# Interface mutations in an antibody Fv designed against SigI

The target is RNA polymerase sigma factor SigI from Mycobacteriaceae.

Target sequence: MAGAAPAAVGVDAAEHRQVTDAFITACANGDLAALASVLDPSVWGVGTVLTDPALRQVNHGRHDVATNLLRYLGPGATVVSAAEPVLLAYDRRRLFAVVVLTIRDGLVLKIEATADPSARTQ

Starting Fv, numbered sequentially along each chain: VH: QVQLVESGGGVVKPGGSLRVSCVVSGFSIYDDVMHWVRQAPGKGLEWVSSIGLFSGPTNYAESVKGRFTISRDNAKNSLYLQMNSLRAEDTAVYYCARGRYGVAYGVWLDPWGQGTLVTVSS VL: QAVVTQPPSVSGAPGQRVIISCTGSGSSLGAGNYVHWYQQLPGTAPKLLIYGNSKRPSGVPDRFSGSKSGTSASLAITGLQAEDEADYYCQSSENLYILVFGGGTKLTVL

The predicted pose of the binder on its target:
């Protein structure tokens, strides 16, 4: 689903990669302020945690979203870019989360994630 | 809608003190970098001070360092500039402005308040 | 101390194209620095005109355009109109918190 007009596609892809790289780096460093700075002030996140029964969480705002992101994607996790706009999060070599970013104006506006906590070590 | 409204300007003698305020609606000042910019009559824009998001640092232009203090009150969603040891050259319209940031776009100000006039005169 | 420099004035006739320059150094307008432009109509607060070197916010006509090359940036105004008579400021930053403004350029429409 590449909906962008031809004139904007190349610029949007490069911008997306820059934002995604900044996001991944901030998570890896556990840097709350750096992570918050790449989130839109109106950012919100929807997470599904695959417990039994599954748990659904919604967070709003830079501070709360960034704090929650670091809980799952901070140091100890390896976050890599897959096919745009998808990120994959690993604990060592085991996939535990899939994350989809919506990017607007050089910032992350929305985060949609599905996580399997049983795939992580305690 | 986003609004920034400055107040507290007035006439003060050299050596005096004055506090200007900026009441913000439409976003949380805790979640953004906030700025003061001033403009002396008939002159250009001069950056004065900023305060980082969350518990981030305060910064000052060399011309006001040690005399001015930026602060905010999150409960009132208000930004302040305490100006002490005022001088004639501090006479200006003082604007508050919302700091914006985007990866690969830099740091800019949008929107600005309407400004409040501070006159330092004997 | 980082600075960016603008000519104090430029002028043009209605319908013409004018360019307002903003020049700096590696520390103020080098790689990794971005330039933003503000329009200040007489008696009003500044208004964002261009951000991120060349991005136009909603509501700004496309006859305003920005560019940056090396340590120089330009604001171009085509189809000049009487209401474009204003002061124009370029702005860069030293970091996420500290900003640098140019001295401003007064545009006169003849």
């Amino acid at each position: 689903m590449a909906g962008a007009a031809p004139a904007a596609v190349g610029v949007d892809a490069a911008e997306h990669r820059q934002v995604t790289d900044a996001f991944i780096t901030a998570c890896a460093n556990g840097d709350l302020a750096a992570l918050a700075s790449v989130l839109d002030p109106s950012v919100w996140g929807v997470g599904t945690v695959l417990t039994d029964p599954a748990l659904r969480q919604v967070n709003h705002g830079r501070h709360d979203v960034a704090t929650n992101l670091l809980r799952y994607l901070g140091p100890g996790a390896t976050v890599v870019s897959a096919a745009e706009p998808v990120l994959l999060a690993y604990d060592r070599r085991r996939l535990f989360a899939v994350v989809v970013l919506t990017i607007r104006d050089g910032l992350v506006l929305k985060i949609e994630a599905t996580a399997d906590p049983s795939a992580r070590t305690q | 809608q986003v609004q920034l409204v400055e107040s507290g300007g007035g006439v003060v003698k050299p050596g005096g003190s004055l506090r200007v305020s900026c009441v913000v609606s439409g976003f949380s000042i805790y979640d953004d970098v906030m700025h003061w910019v001033r403009q002396a009559p008939g002159k250009g824009l001069e950056w004065v001070s900023s305060i980082g998001l969350f518990s981030g640092p305060t910064n000052y232009a060399e011309s006001v360092k040690g005399r001015f203090t930026i602060s905010r009150d999150n409960a009132k969603n208000s930004l302040y500039l305490q100006m002490n040891s005022l001088r004639a050259e501090d006479t200006a319209v003082y604007y508050c402005a919302r700091g914006r940031y985007g990866v690969a776009y830099g740091v800019w100000l949008d929107p600005w308040g309407q400004g409040t006039l501070v006159t330092v005169s004997s | 101390q980082a600075v960016v420099t603008q000519p104090p004035s430029v002028s043009g006739a209605p319908g013409q194209r004018v360019i307002i320059s903003c020049t700096g150094s590696g520390s103020s307008l080098g790689a990794g620095n971005y330039v933003h432009w503000y329009q200040q109509l007489p008696g009003t607060a500044p208004k964002l005109l261009i951000y991120g070197n060349s991005k136009r916010p909603s509501g700004v006509p496309d006859r305003f355009s920005g560019s940056k090359s090396g340590t120089s940036a330009s604001l171009a105004i085509t189809g000049l109109q009487a209401e474009d008579e204003a002061d124009y400021y370029c702005q860069s930053s030293e970091n996420l918190y500290i900003l640098v403004f140019g001295g401003g350029t007064k545009l006169t429409v003849l």

All structures are computed, and every binding outcome is a prediction drawn from them, not a measurement.

## The heavy-chain loops and the target helices

Trial 1 combines heavy-chain F54K and Y105H. F54 rests against target A36, R62 and H63, while Y105 hydrogen-bonds to target E15 and contacts D105 and G106. Compared with the starting design, the pair is predicted to reduce affinity. The variant cannot be placed reliably, so its contacts are unknown; losing two large aromatic surfaces may be responsible.

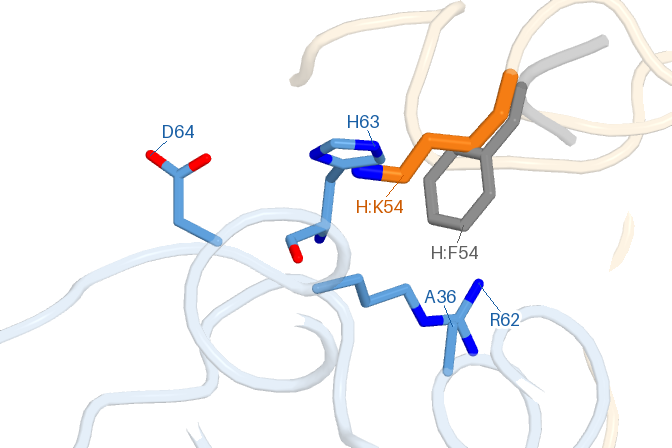
Heavy-chain F54K overlaid on the earlier pose, with the old side chain gray, the new one orange, and target A36, R62, H63 and D64 blue. Here and below, any dashes link polar atoms that lie close in one sampled model; a bond that most other predictions lack is treated as absent in the text.

Trial 2 pairs heavy-chain F54Y with D31K, at a residue whose backbone hydrogen-bonds to target R62. This variant is expected to show weaker binding than the starting design. Its position is uncertain, but a lysine near target R62 could be repelled.

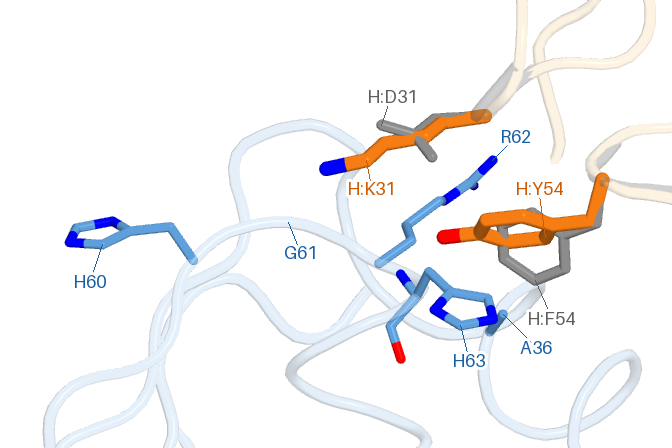
Heavy-chain F54Y and D31K overlaid on the earlier pose, with target A36, H60, G61, R62 and H63.

Trial 3 introduces heavy-chain Y101V and light-chain Y51V. The first tyrosine lies against target S37, and the second grazes target D105. The predicted verdict on binding is unfavorable relative to the starting design. No dependable complex emerges, and valine may be too short to reach either site.

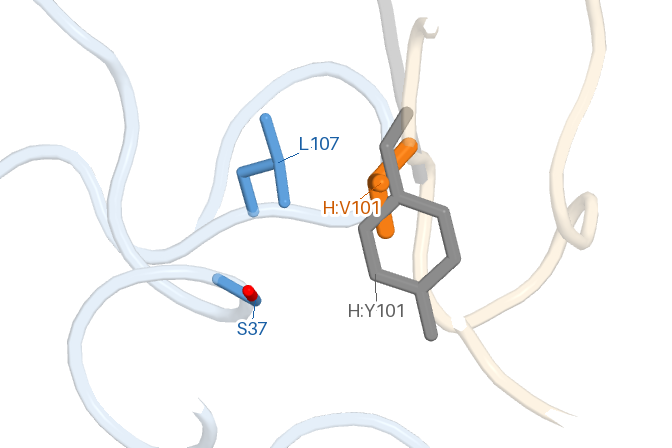
Heavy-chain Y101V with target S37 and L107.

Trial 4 makes heavy-chain F54W and V103T. V103 sits among target Q18, V19 and V38 and shares a backbone hydrogen bond with target G106. The modelled complex is likely looser than the starting one. Its geometry is unresolved, so either tryptophan's bulk or threonine's polarity could be the cause.

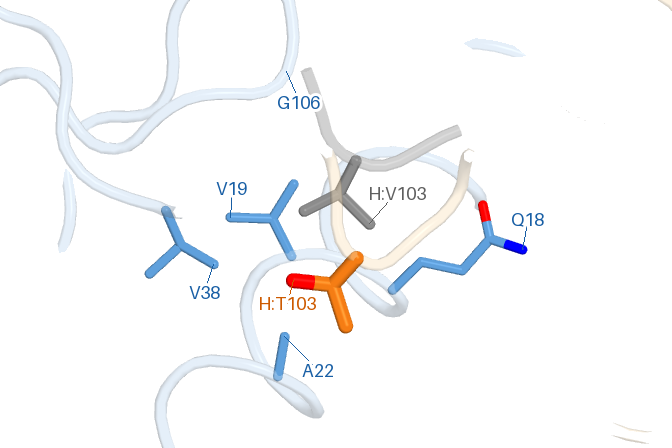
Heavy-chain V103T with target Q18, V19, A22, V38 and G106.

Trial 5 alters the same two contacts with heavy-chain F54Y and V103N. The variant is expected to rank below the starting design as a binder. It has no well-defined placement, though an amide plausibly suits the target's valines poorly. None of the mutations up to here is kept.

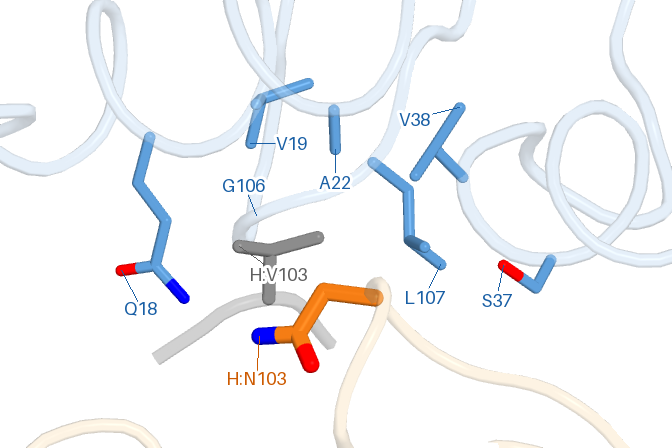
Heavy-chain V103N with target Q18, V19, A22, S37, V38, G106 and L107.

## CDR-H3 and target D105 to L107

Trial 6 makes heavy-chain G102R alone, replacing a glycine that only skims target D105, G106 and L107. Compared with the starting design, it is predicted to enhance affinity greatly. The arginine lies along target G106 and L107 and hydrogen-bonds to the D105 backbone. Heavy-chain V103 loses its backbone bond to target G106, and heavy-chain Y105 its contact with target D105, but covering this nearly bare surface apparently outweighs both. This becomes the best design so far.

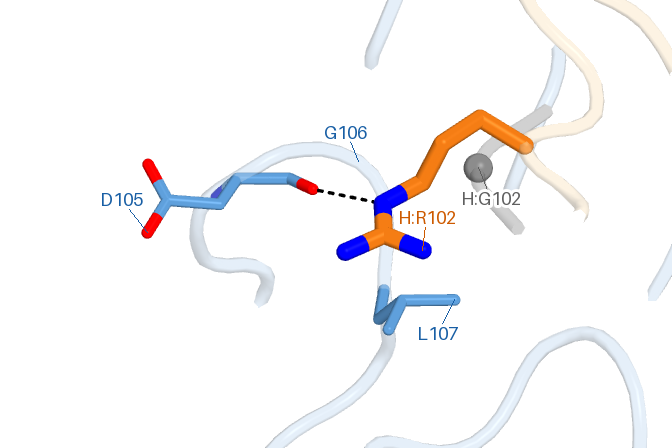
Heavy-chain G102R with target D105, G106 and L107.

Trial 7 applies heavy-chain R102S and A104V, changing the new arginine and an alanine that touches target E15. The variant is expected to show far weaker binding than the best design so far. Its contacts cannot be assigned; serine may cover too little surface, and valine may crowd the helix.

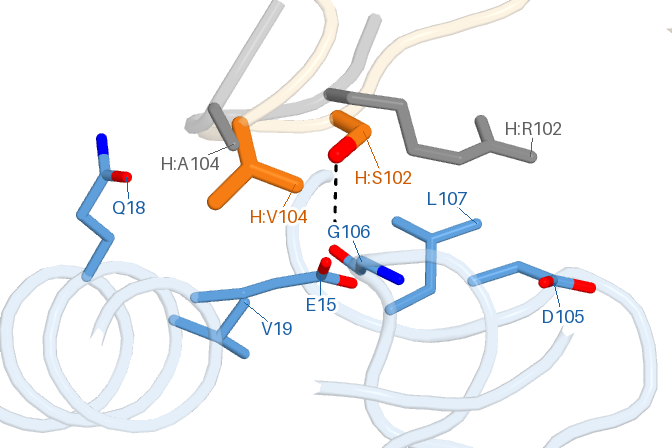
Heavy-chain R102S and A104V with target E15, Q18, V19, D105, G106 and L107.

Trial 8 combines heavy-chain R102L and Y105N, replacing the hydrogen-bond partners of target D105 and E15, respectively. Against the best design so far, the predicted binding verdict is strongly unfavorable. The binder shifts, its L102 touches only target L107, and its N105 makes no consistent contact. Weakening both attachments at once probably unsettles the loop.

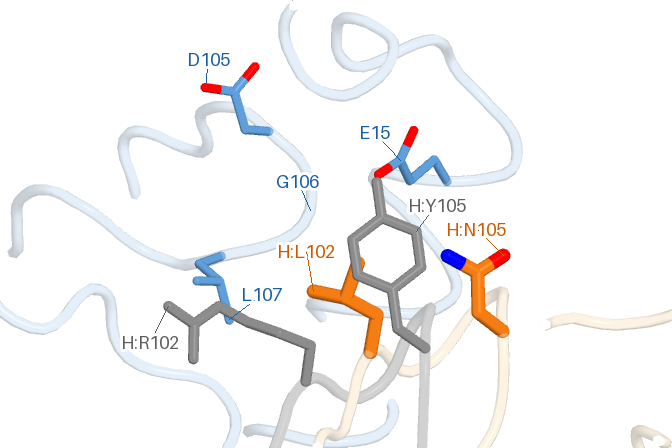
Heavy-chain R102L and Y105N with target E15, D105, G106 and L107.

## The surfaces around target R62 and E15

Trial 9 introduces heavy-chain D31P and F54V. The D31 backbone bonds to target R62, and F54 now contacts target L32 as well as A36, R62 and H63. The modelled complex is likely much looser than with the best design so far. No reliable arrangement is found; proline may distort the backbone, and valine offers less surface than a ring.

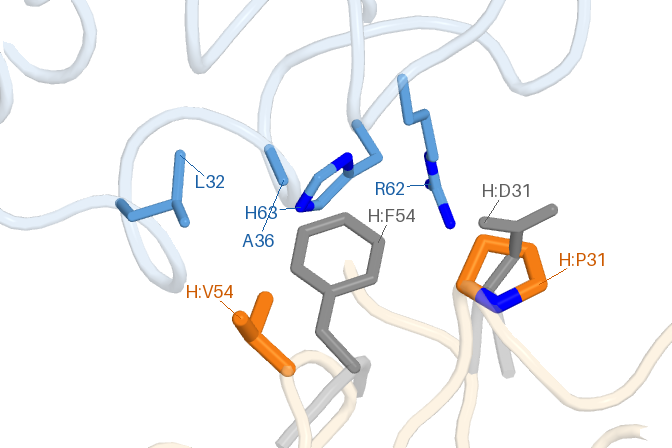
Heavy-chain F54V and D31P with target L32, A36, R62 and H63.

Trial 10 makes heavy-chain D32F and Y105R. D32 forms a salt bridge with target R62, and Y105 hydrogen-bonds to target E15. The variant is expected to rank above the best design so far as a binder, and both mutations are carried forward. Heavy-chain R105 forms a salt bridge with target E15. Heavy-chain F32 merely brushes target P41, while its neighbor D31 settles against target R62. The new charge pair may more than repay the lost one, although neither mutation is tested alone.

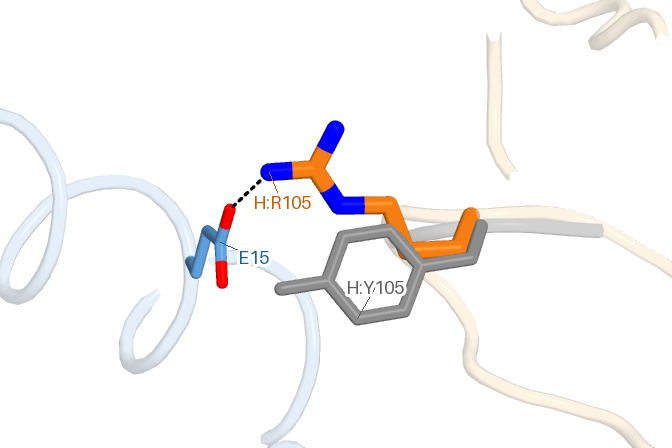
Heavy-chain Y105R with target E15.

Trial 11 pairs heavy-chain F54L, at the ring spanning target L32, A36, R62 and H63, with light-chain Y97R, at a tyrosine grazing target A33. Compared with the best design so far, the pair is predicted to reduce affinity. The leucine retains only target A36 and H63, the arginine finds no stable partner, and heavy-chain L53 moves from target A36 to S37. Leucine probably fills this patch less completely.

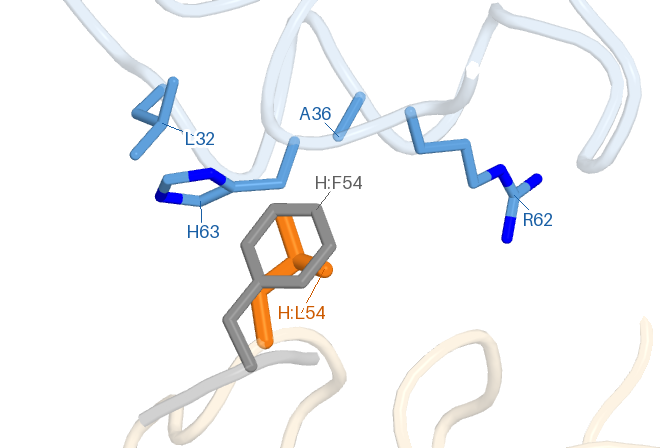
Heavy-chain F54L with target L32, A36, R62 and H63.

Trial 12 applies heavy-chain L53N and F54W to neighbors that both touch target A36. The variant is predicted to show far weaker binding than the best design so far. It cannot be positioned with confidence, perhaps because a polar residue beside a larger ring spoils the nonpolar fit.

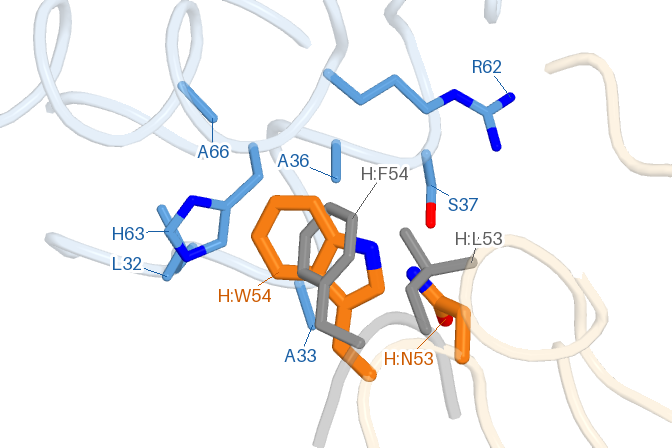
Heavy-chain F54W and L53N with target L32, A33, A36, S37, R62, H63 and A66.

## The tip of CDR-H3

Trial 13 is the reversion heavy-chain R102G. Here the arginine contacts target G106 and L107 and holds target D105 through both a salt bridge and a bond to its backbone. The predicted binding verdict is unfavorable against the best design so far. Glycine scarcely reaches these residues. Other contacts rearrange, and heavy-chain V103 regains its backbone bond to target G106, apparently without making up the loss. The arginine stays.

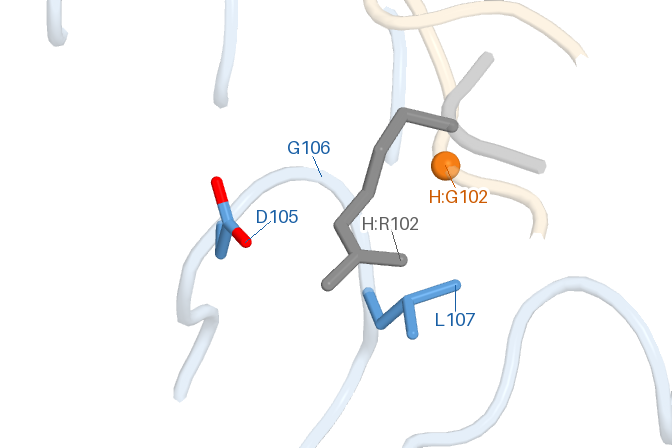
Heavy-chain R102G with target D105, G106 and L107.

Trial 14 combines heavy-chain V103P and light-chain S28N. The valine now touches target Q18 and V19, while the serine has no regular partner on the target. The modelled complex is likely tighter than with the best design so far, and both mutations are kept. The proline nestles against target V19, A22 and V38. Heavy-chain A104 gains target Q18 and light-chain L96 gains target A34, while heavy-chain L53 loses target A36. The asparagine makes no lasting contact, so proline's compact nonpolar ring is the more plausible explanation, though its effect is not isolated.

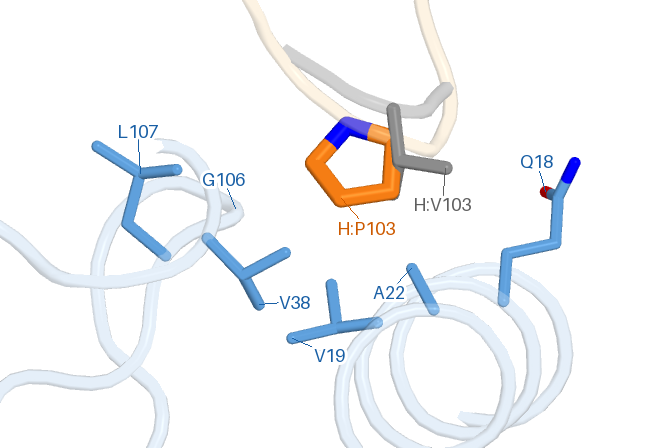
Heavy-chain V103P with target Q18, V19, A22, V38, G106 and L107.

Trial 15 makes heavy-chain R102I, at the arginine covering target D105 to L107, and light-chain L29I, at a residue without persistent target contact. The variant is expected to rank alongside the best design so far as a binder, and it is not adopted. Heavy-chain I102 keeps target G106 and L107 but forms no bonds to D105. Heavy-chain P103 adds target Q18, and light-chain I29 remains unengaged. This suggests that packing at heavy-chain 102 may matter more than charge.

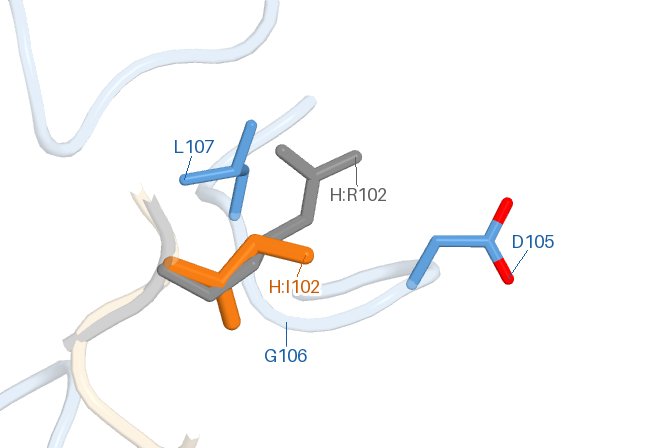
Heavy-chain R102I with target D105, G106 and L107.

Trial 16 introduces heavy-chain P103W and A104S. The proline contacts target V19, A22 and V38, and the alanine target E15 and Q18. Compared with the best design so far, the pair is predicted to reduce affinity sharply. No trustworthy complex results, and tryptophan may be too large for the site.

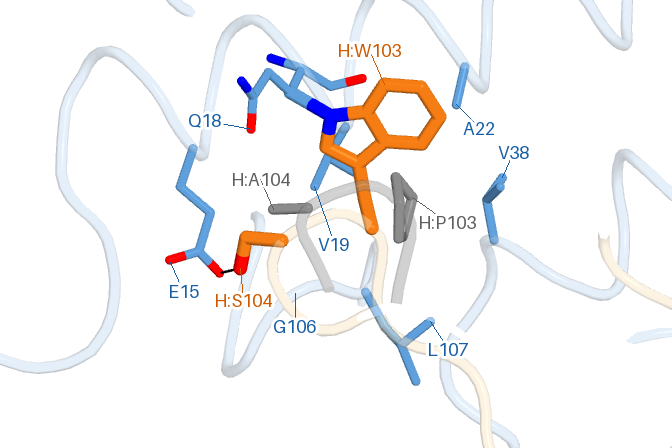
Heavy-chain P103W and A104S with target E15, Q18, V19, A22, V38, G106 and L107.

Trial 17 pairs heavy-chain L53N and A104T. The leucine now rests on target A33, and the alanine on target E15 and Q18. The variant is expected to show far weaker binding than the best design so far. The asparagine only skims target A33, A36 and S37. The threonine keeps alanine's partners, but heavy-chain P103 loses target V38. Lost nonpolar contact and a displaced loop tip could both contribute.

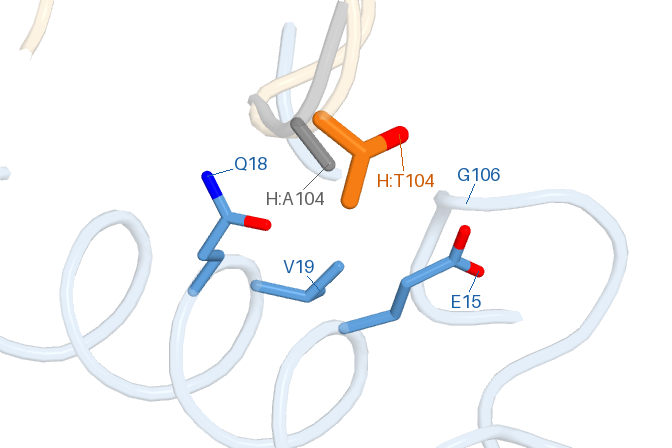
Heavy-chain A104T with target E15, Q18, V19 and G106.

## The whole interface

The best design overall comes from trial 14 and is predicted to bind far better than the start, with a confidently modelled interface. It carries heavy-chain D32F, G102R, V103P and Y105R, plus light-chain S28N.

Final sequence: VH: QVQLVESGGGVVKPGGSLRVSCVVSGFSIYDFVMHWVRQAPGKGLEWVSSIGLFSGPTNYAESVKGRFTISRDNAKNSLYLQMNSLRAEDTAVYYCARGRYRPARGVWLDPWGQGTLVTVSS VL: QAVVTQPPSVSGAPGQRVIISCTGSGSNLGAGNYVHWYQQLPGTAPKLLIYGNSKRPSGVPDRFSGSKSGTSASLAITGLQAEDEADYYCQSSENLYILVFGGGTKLTVL

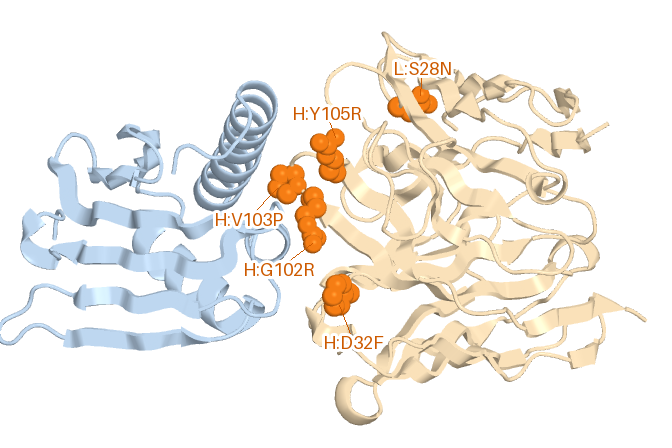
The final complex, with the target pale blue, the binder pale orange, and side chains that differ from the start as orange spheres.

The predictions favor a heavy-chain residue 102 that covers both target G106 and L107. Arginine has the clearest support, and isoleucine appears comparable. On evidence from paired mutations, they also favor a compact nonpolar residue such as proline at heavy-chain 103 against target V19, A22 and V38, followed by alanine at 104 and an arginine at 105 that pairs with target E15.

Elsewhere, they favor keeping nonpolar heavy-chain L53 by target A33, aromatic heavy-chain Y101 by target S37, and heavy-chain F54 on target A36, R62 and H63. Heavy-chain Y30 and D31 and light-chain Y34 and L96 complete the interface, meeting target H63, R62, Q18 and A34, respectively.

Within the heavy chain, the predictions argue against replacing F54 or D31, leaving a very small residue at 102, placing a polar or bulky one at 103, enlarging 104, or making 53 polar. Apart from glycine at 102, each of these cautions rests on variants that carry a second mutation.